# Tuning a minibinder against the TP_0326 POTRA domain

A phenylalanine beside an exposed β-strand edge marks this site on the POTRA domain of TP_0326, a putative outer membrane protein assembly factor from Treponema pallidum.

Target sequence: TVVSRIQFKGNKAFTESVLKKVLSTQEARFLTSGVFKENALEADKAAVHSYYAERGYIDARVEGVAKTVDKKTDASRNLVTLTYTVVEG

Starting 86-residue minibinder: SKSFLEEVGDRAAKLAREKYKVKDLTEKATLFISDDNIYTFNFEFTDVKGPDGKPVSLPGVKVIFNKEPTVDEVVAEFNKKLAELQ

In silico complex, binder last:
Amino acid sequence: TVVSRIQFKGNKAFTESVLKKVLSTQEARFLTSGVFKENALEADKAAVHSYYAERGYIDARVEGVAKTVDKKTDASRNLVTLTYTVVEG
Amino acid sequence: SKSFLEEVGDRAAKLAREKYKVKDLTEKATLFISDDNIYTFNFEFTDVKGPDGKPVSLPGVKVIFNKEPTVDEVVAEFNKKLAELQ
């Protein structure tokens, strides 16, 4: 069984909870795909930028995205985490 | 079905277990994609137990590509880096 979560780094102005909601990528849905897609990445980066820009942070950007898979040998569970690194400007 | 990073991780973990003669480990495989499209893979190994059941510490491995690699390309570069370790 795979468990997914989404995290943010560098987000001082807005909480992780708030920023998660602007993404097209959702915690439950990316478990089933298992593949990190370039077009989903670009859309999510744009959504984070737009959220910040509308609120005065016109130079904010997503510096990068990490996907982490934790897997124990012969375990029935994986932990999959997406981490968005934000530079607020 | 297995994702790209899960498949890479499984193959990397197998190679690490073979090199270090260990039975079990936990692998944290991270793929970071920068906004300038650099693909950085970081492989960390924890909860490693030797054949006698005692804890063992293994070094991590990092491999970097300037474009999206295939599974085979990542595994080949991982194995190359692994061979450079003591």

Nothing was measured in a lab: every structure was modelled, and every effect was judged from the computed interface.

Initially, the binder's first strand paired with the target's edge through backbone hydrogen bonds to V65, K67, V69 and K71. Binder I33 rested on the phenylalanine, target F36, while the binder's first helix lay across target K67 and V69. All swaps were in the binder, and each design was built from and compared with the best design so far.

## Design 1: S3→V + K28→H

The predicted effect of these swaps was negative. Loop residue S3 had grazed target K67, while K28, in the first strand, had lain against target T68 and D70. Histidine may have complemented that aspartate less well, but the variant could not be placed reliably.

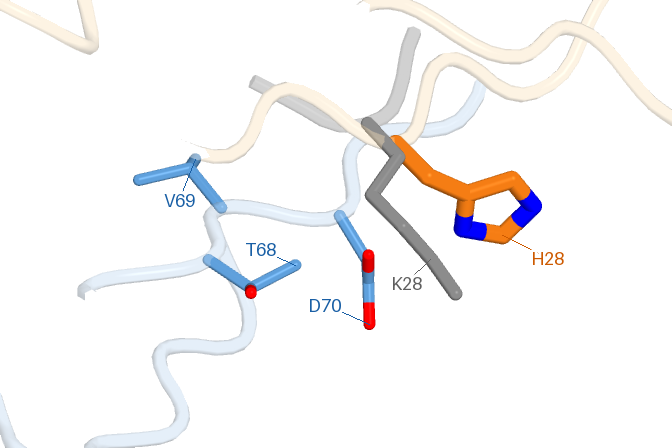
K28→H near target T68, V69 and D70, with the old side chain gray, the new one orange and target residues blue. Each close-up shows one of several predicted models, with close polar atoms joined by dashes; a bond that most other predictions lack is treated as absent in the text.

## Design 2: L5→E

L5→E gave a predicted loss. The helix leucine had covered target V69 and K67, and without it the binding arrangement became uncertain. A carboxylate probably suited this greasy contact poorly, despite the nearby lysine.

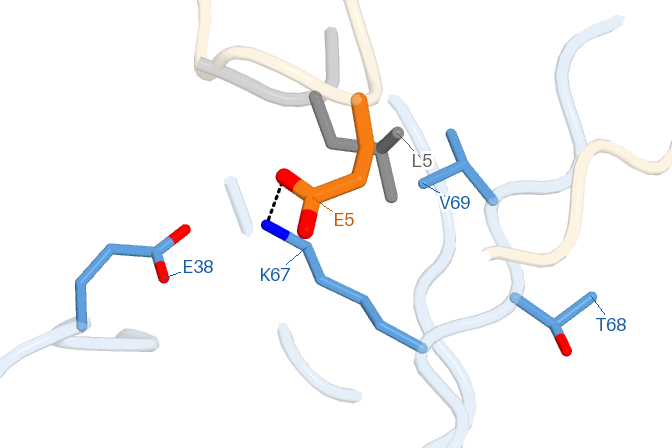
L5→E beside target E38, K67, T68 and V69.

## Design 3: F4→Y + D35→P

This pair also brought a predicted loss, with no dependable pose. Helix residue F4 had only brushed target G34, whereas loop residue D35 had made a salt bridge with target R61 and a backbone hydrogen bond with target E63. Proline, lacking both charge and an amide hydrogen, may have disrupted these.

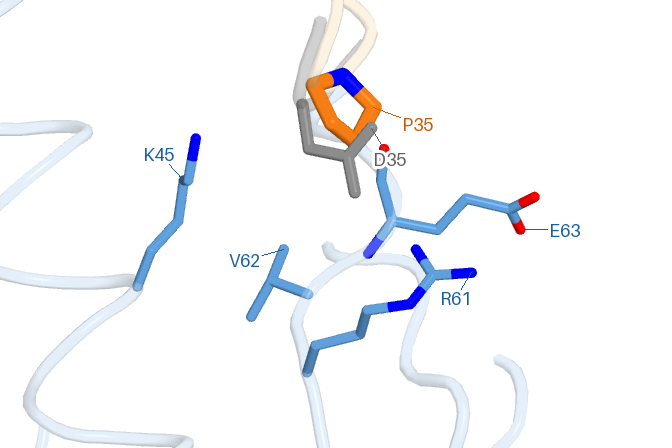
D35→P, laid onto the earlier pose, near target K45, R61 and E63.

## Design 4: S3→P + D35→E

The prediction was essentially unchanged, so the starting design stayed. Binder P3 still grazed target K67, and E35 preserved the bonds to target R61 and E63. Either acid apparently fitted there.

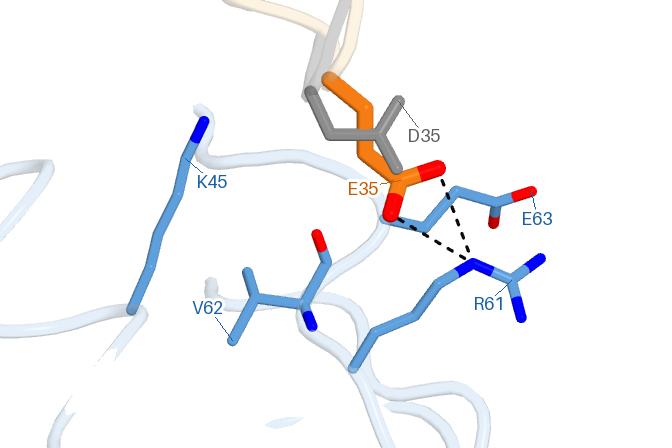
D35→E beside target K45, R61 and E63.

## Design 5: I33→L

I33→L produced a predicted gain and was carried forward. Like isoleucine, leucine touched target F36 and hydrogen-bonded through its backbone to target V65, so the contacts alone did not explain the difference. Leucine branches farther from the backbone, which may have fitted the ring better.

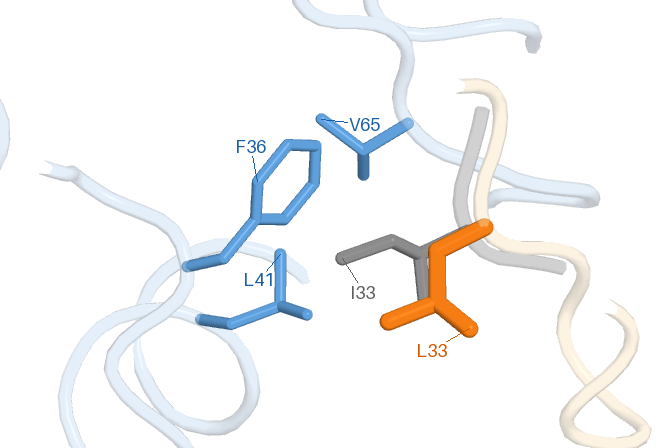
I33→L beside target F36, L41 and V65.

## Design 6: E27→Y + L33→V

Together these strand swaps had a negative predicted effect. Y27 added packing against target V69 and K71, but the shorter V33 no longer reached target F36. That missing contact plausibly outweighed anything the tyrosine offered.

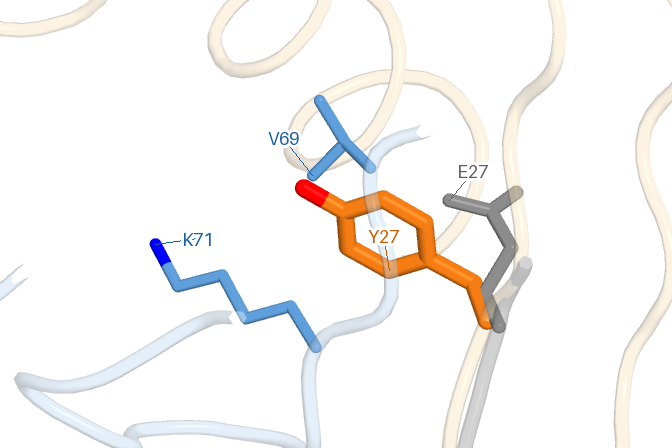
E27→Y beside target V69 and K71.

## Design 7: F32→Y

F32→Y was about neutral in the prediction and was not kept. Either ring lay over target G64, V65 and A66, suggesting that this strand position had room for a hydroxyl but little need of one.

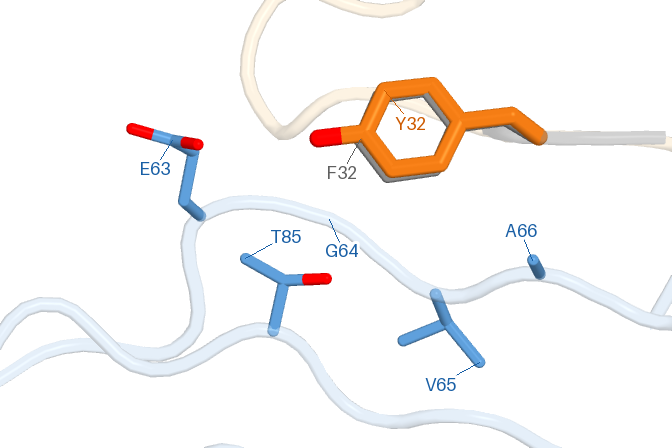
F32→Y beside target G64, V65 and A66.

## Design 8: E6→F + R17→P

A large predicted loss followed these helix swaps. E6 had touched target V69 and hydrogen-bonded to target N78, while R17 had scarcely reached target T73. Phenylalanine cannot make that side-chain bond, and proline may have broken the helix; no reliable complex emerged to distinguish these explanations.

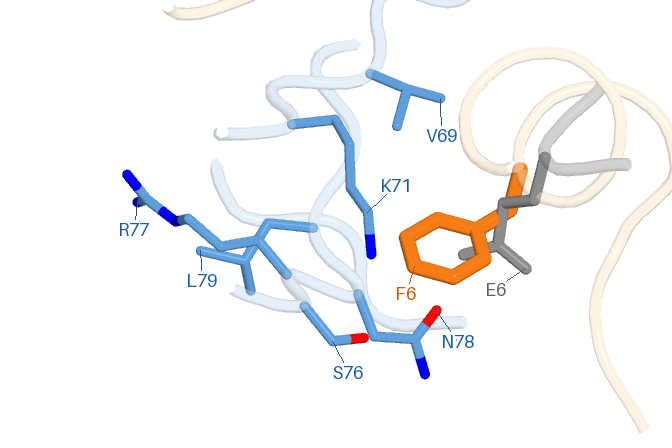
E6→F near target V69, K71 and N78.

## Design 9: E27→Y + A29→L

The predicted effect was positive, and both swaps were kept. Y27 leaned on target K71, while L29 retained its backbone pairing with target V69. Binder T26 gained contact with target K71 and T73, although binder L25 lost its hydrogen bonds to the latter. A ring against lysine's hydrocarbon stem may have helped, but neither swap was tested alone.

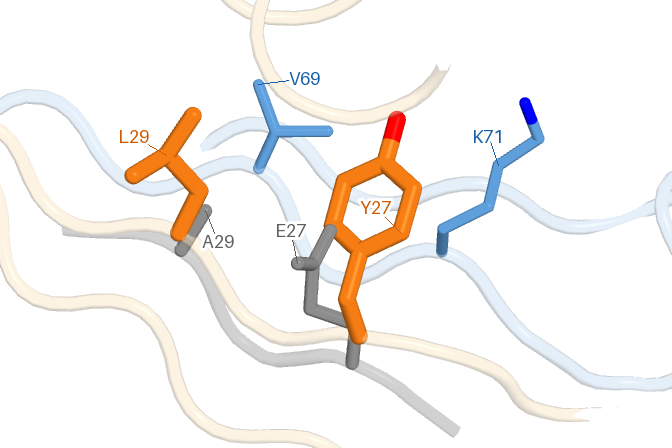
E27→Y + A29→L beside target V69 and K71.

## Design 10: Y27→F + L33→I

These conservative swaps caused a large predicted loss. Contacts with target K71, F36 and V65 persisted, leaving its size unexplained. Restoring isoleucine undid an earlier gain, and removing the tyrosine hydroxyl may have cost more.

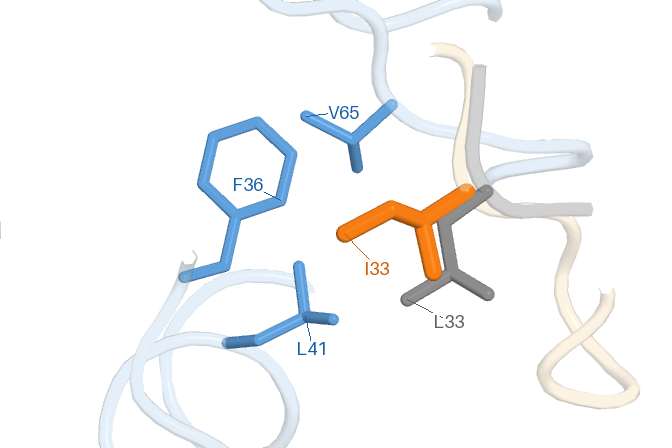
L33→I beside target F36, L41 and V65.

## Design 11: K28→E + F32→G

The predicted effect was strongly negative, and the binder's placement became uncertain. Glutamate put a negative charge where lysine had met target D70, and glycine removed the ring covering target G64 to A66. Either could have destabilized the strand pairing.

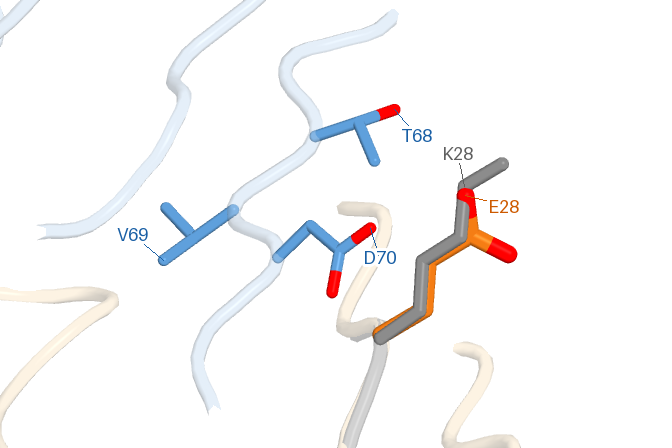
K28→E near target T68, V69 and D70.

## Design 12: L29→F + L33→V

This combination led to a large predicted loss. Both positions kept their backbone bonds, but F29 added no packing, and neither V33 nor binder L31 now rested on target F36. Uncovering that ring was a likely contributor.

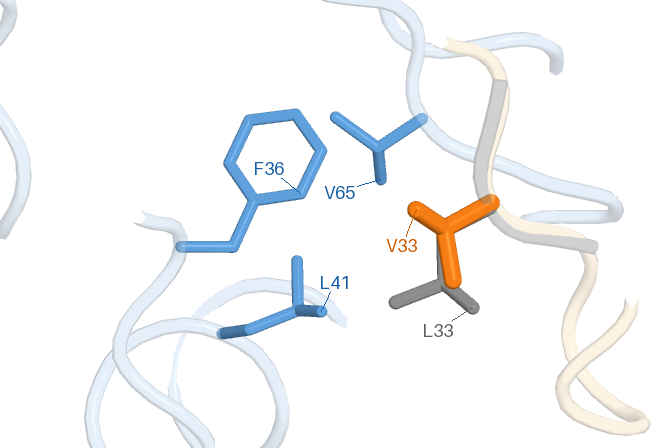
L33→V beside target F36, L41 and V65.

## Design 13: Y27→W + F32→Y

A predicted gain made this the best design so far. The broader W27 ring reached target V69 as well as K71, while Y32 covered the same stretch as phenylalanine. Since F32→Y alone had been neutral, tryptophan was the likelier cause, though that comparison came from an earlier background.

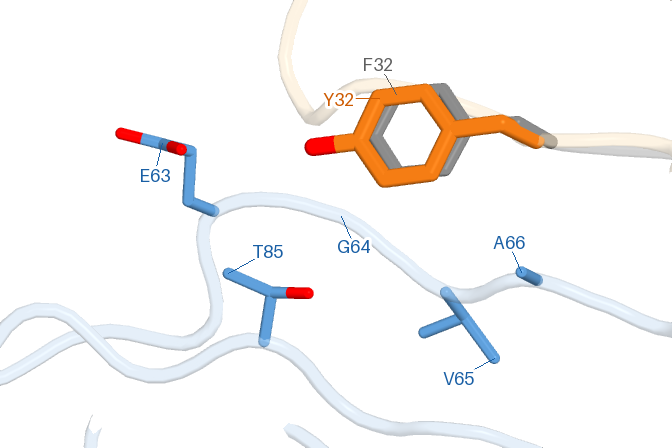
F32→Y near target G64, V65 and A66.

## Design 14: Y32→E + Y39→E

Replacing both tyrosines brought a large predicted loss. E32 only skimmed target V65 and A66, and position 39, in the second strand, lost its hold on target V35. Binder D35 also separated from target E63. Flexible, charged side chains were presumably poor covers for these nonpolar surfaces.

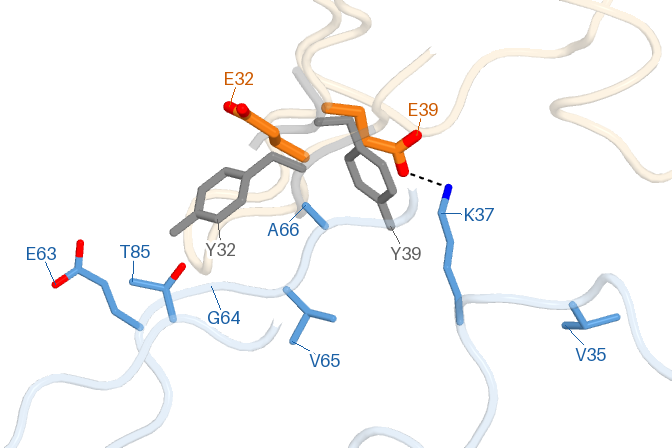
Y32→E + Y39→E near target V35, G64, V65 and A66.

## Design 15: T30→W + L33→Y

The predicted effect of this pair was strongly negative, with no trustworthy pose. Strand residue T30 had hydrogen-bonded to target T68, and L33 had sat against target F36. The bulkier rings may have crowded the paired strands.

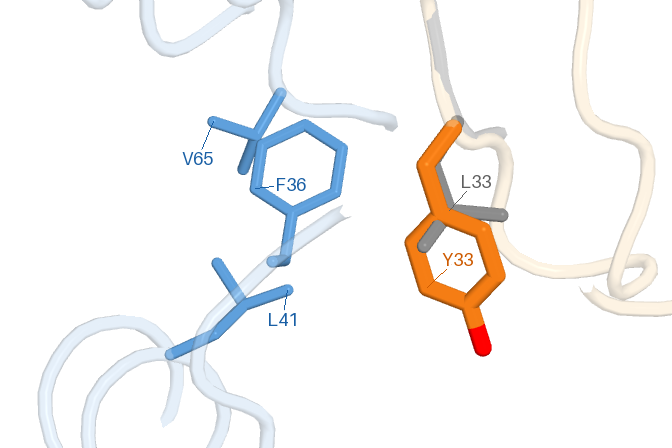
L33→Y near target F36, L41 and V65.

## Design 16: T30→K + L33→V

Here too the predicted loss was large. K30 touched target A66 but gave up the hydrogen bond to target T68 and approached target K9, a like charge. V33 again fell short of target F36, so both swaps may have contributed.

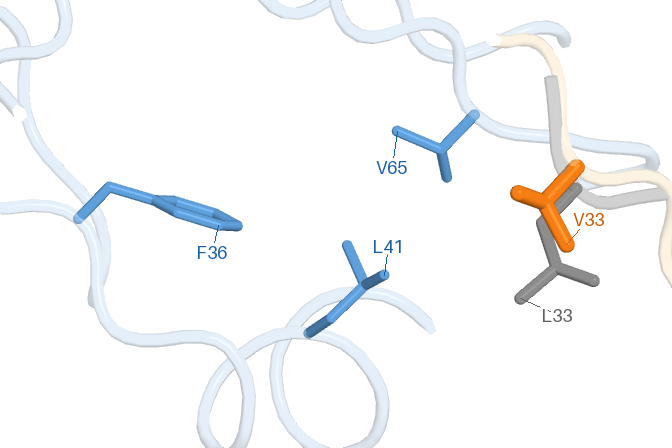
L33→V near target F36, L41 and V65.

## Design 17: L33→Y

On its own, L33→Y had a negative predicted effect. Tyrosine kept the contacts with target F36 and V65 and even reached target L41. More contact was therefore not necessarily better; perhaps its bulk or hydroxyl suited this hydrophobic patch poorly.

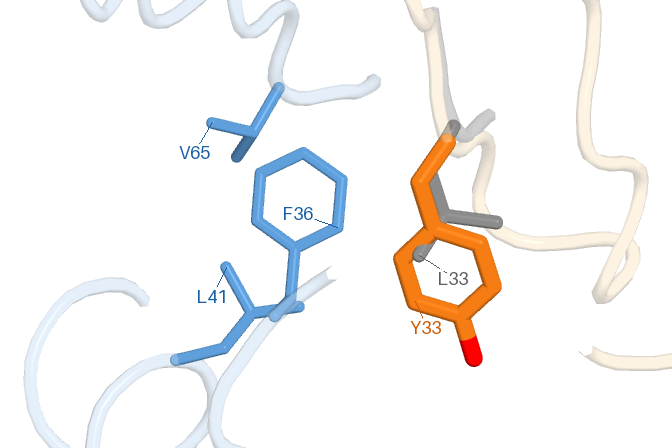
L33→Y beside target F36, L41 and V65.

## Design 18: S3→D + L31→G

These swaps yielded a predicted gain and were kept. Where serine had only brushed target S33, D3 formed a salt bridge with target K67, hydrogen-bonded to target T32 and touched target L31. Binder F4 gained a backbone bond to target T32.

In the binder's strand, G31 gave up leucine's packing on target V35 and F36 but stayed paired with target K67. The smaller residue may have let the binder's N-terminus settle closer, or the aspartate may have compensated for it.

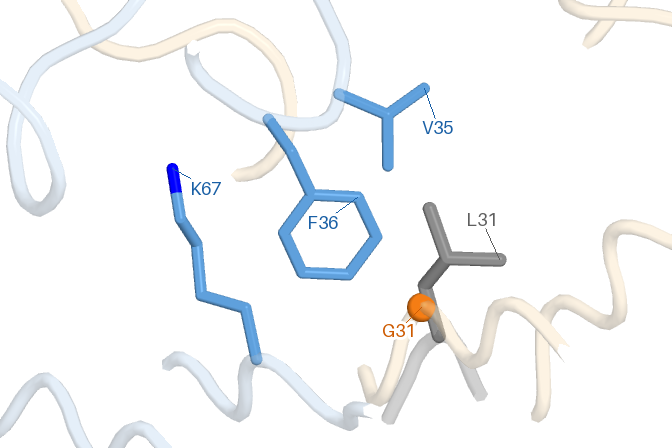
Binder L31→G beside target V35, F36 and K67.

## What this target wants from a binder

Design 18 was the overall best, carrying S3→D + E27→W + A29→L + L31→G + F32→Y + I33→L. Its interface was modelled with confidence, and its predicted gain over the start was large.

Final sequence: SKDFLEEVGDRAAKLAREKYKVKDLTWKLTGYLSDDNIYTFNFEFTDVKGPDGKPVSLPGVKVIFNKEPTVDEVVAEFNKKLAELQ

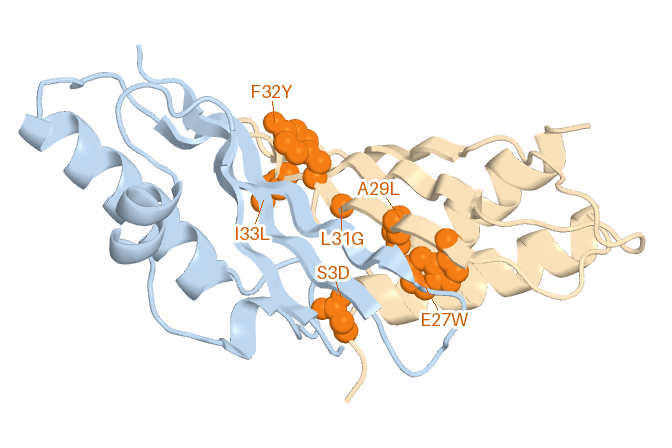
The whole final complex, with the target pale blue, the binder pale orange and side chains that differ from the start as orange spheres.

The predictions favored a binder strand paired along the target's edge from V65 to K71. The clearest side-chain preference was for leucine at binder position 33, against target F36: it beat isoleucine and tyrosine in single swaps, and every design with valine there lost ground. Aromatic residues accompanied the best predictions, with W27 over target V69 and K71, phenylalanine or tyrosine at 32 over target G64 to A66, and Y39 on target V35. In the helix, binder L5 was preferred to glutamate.

Around this core, the favored design placed binder D3 by target K67, an acid at 35 by target R61, K28 by target D70 and T30 by target T68. These preferences, like the aromatic ones and the choice of binder L29 and G31, rested mostly on paired swaps and were less certain. The predictions argued against charges on the nonpolar contacts, like charges facing each other, and proline within the first helix or at binder position 35.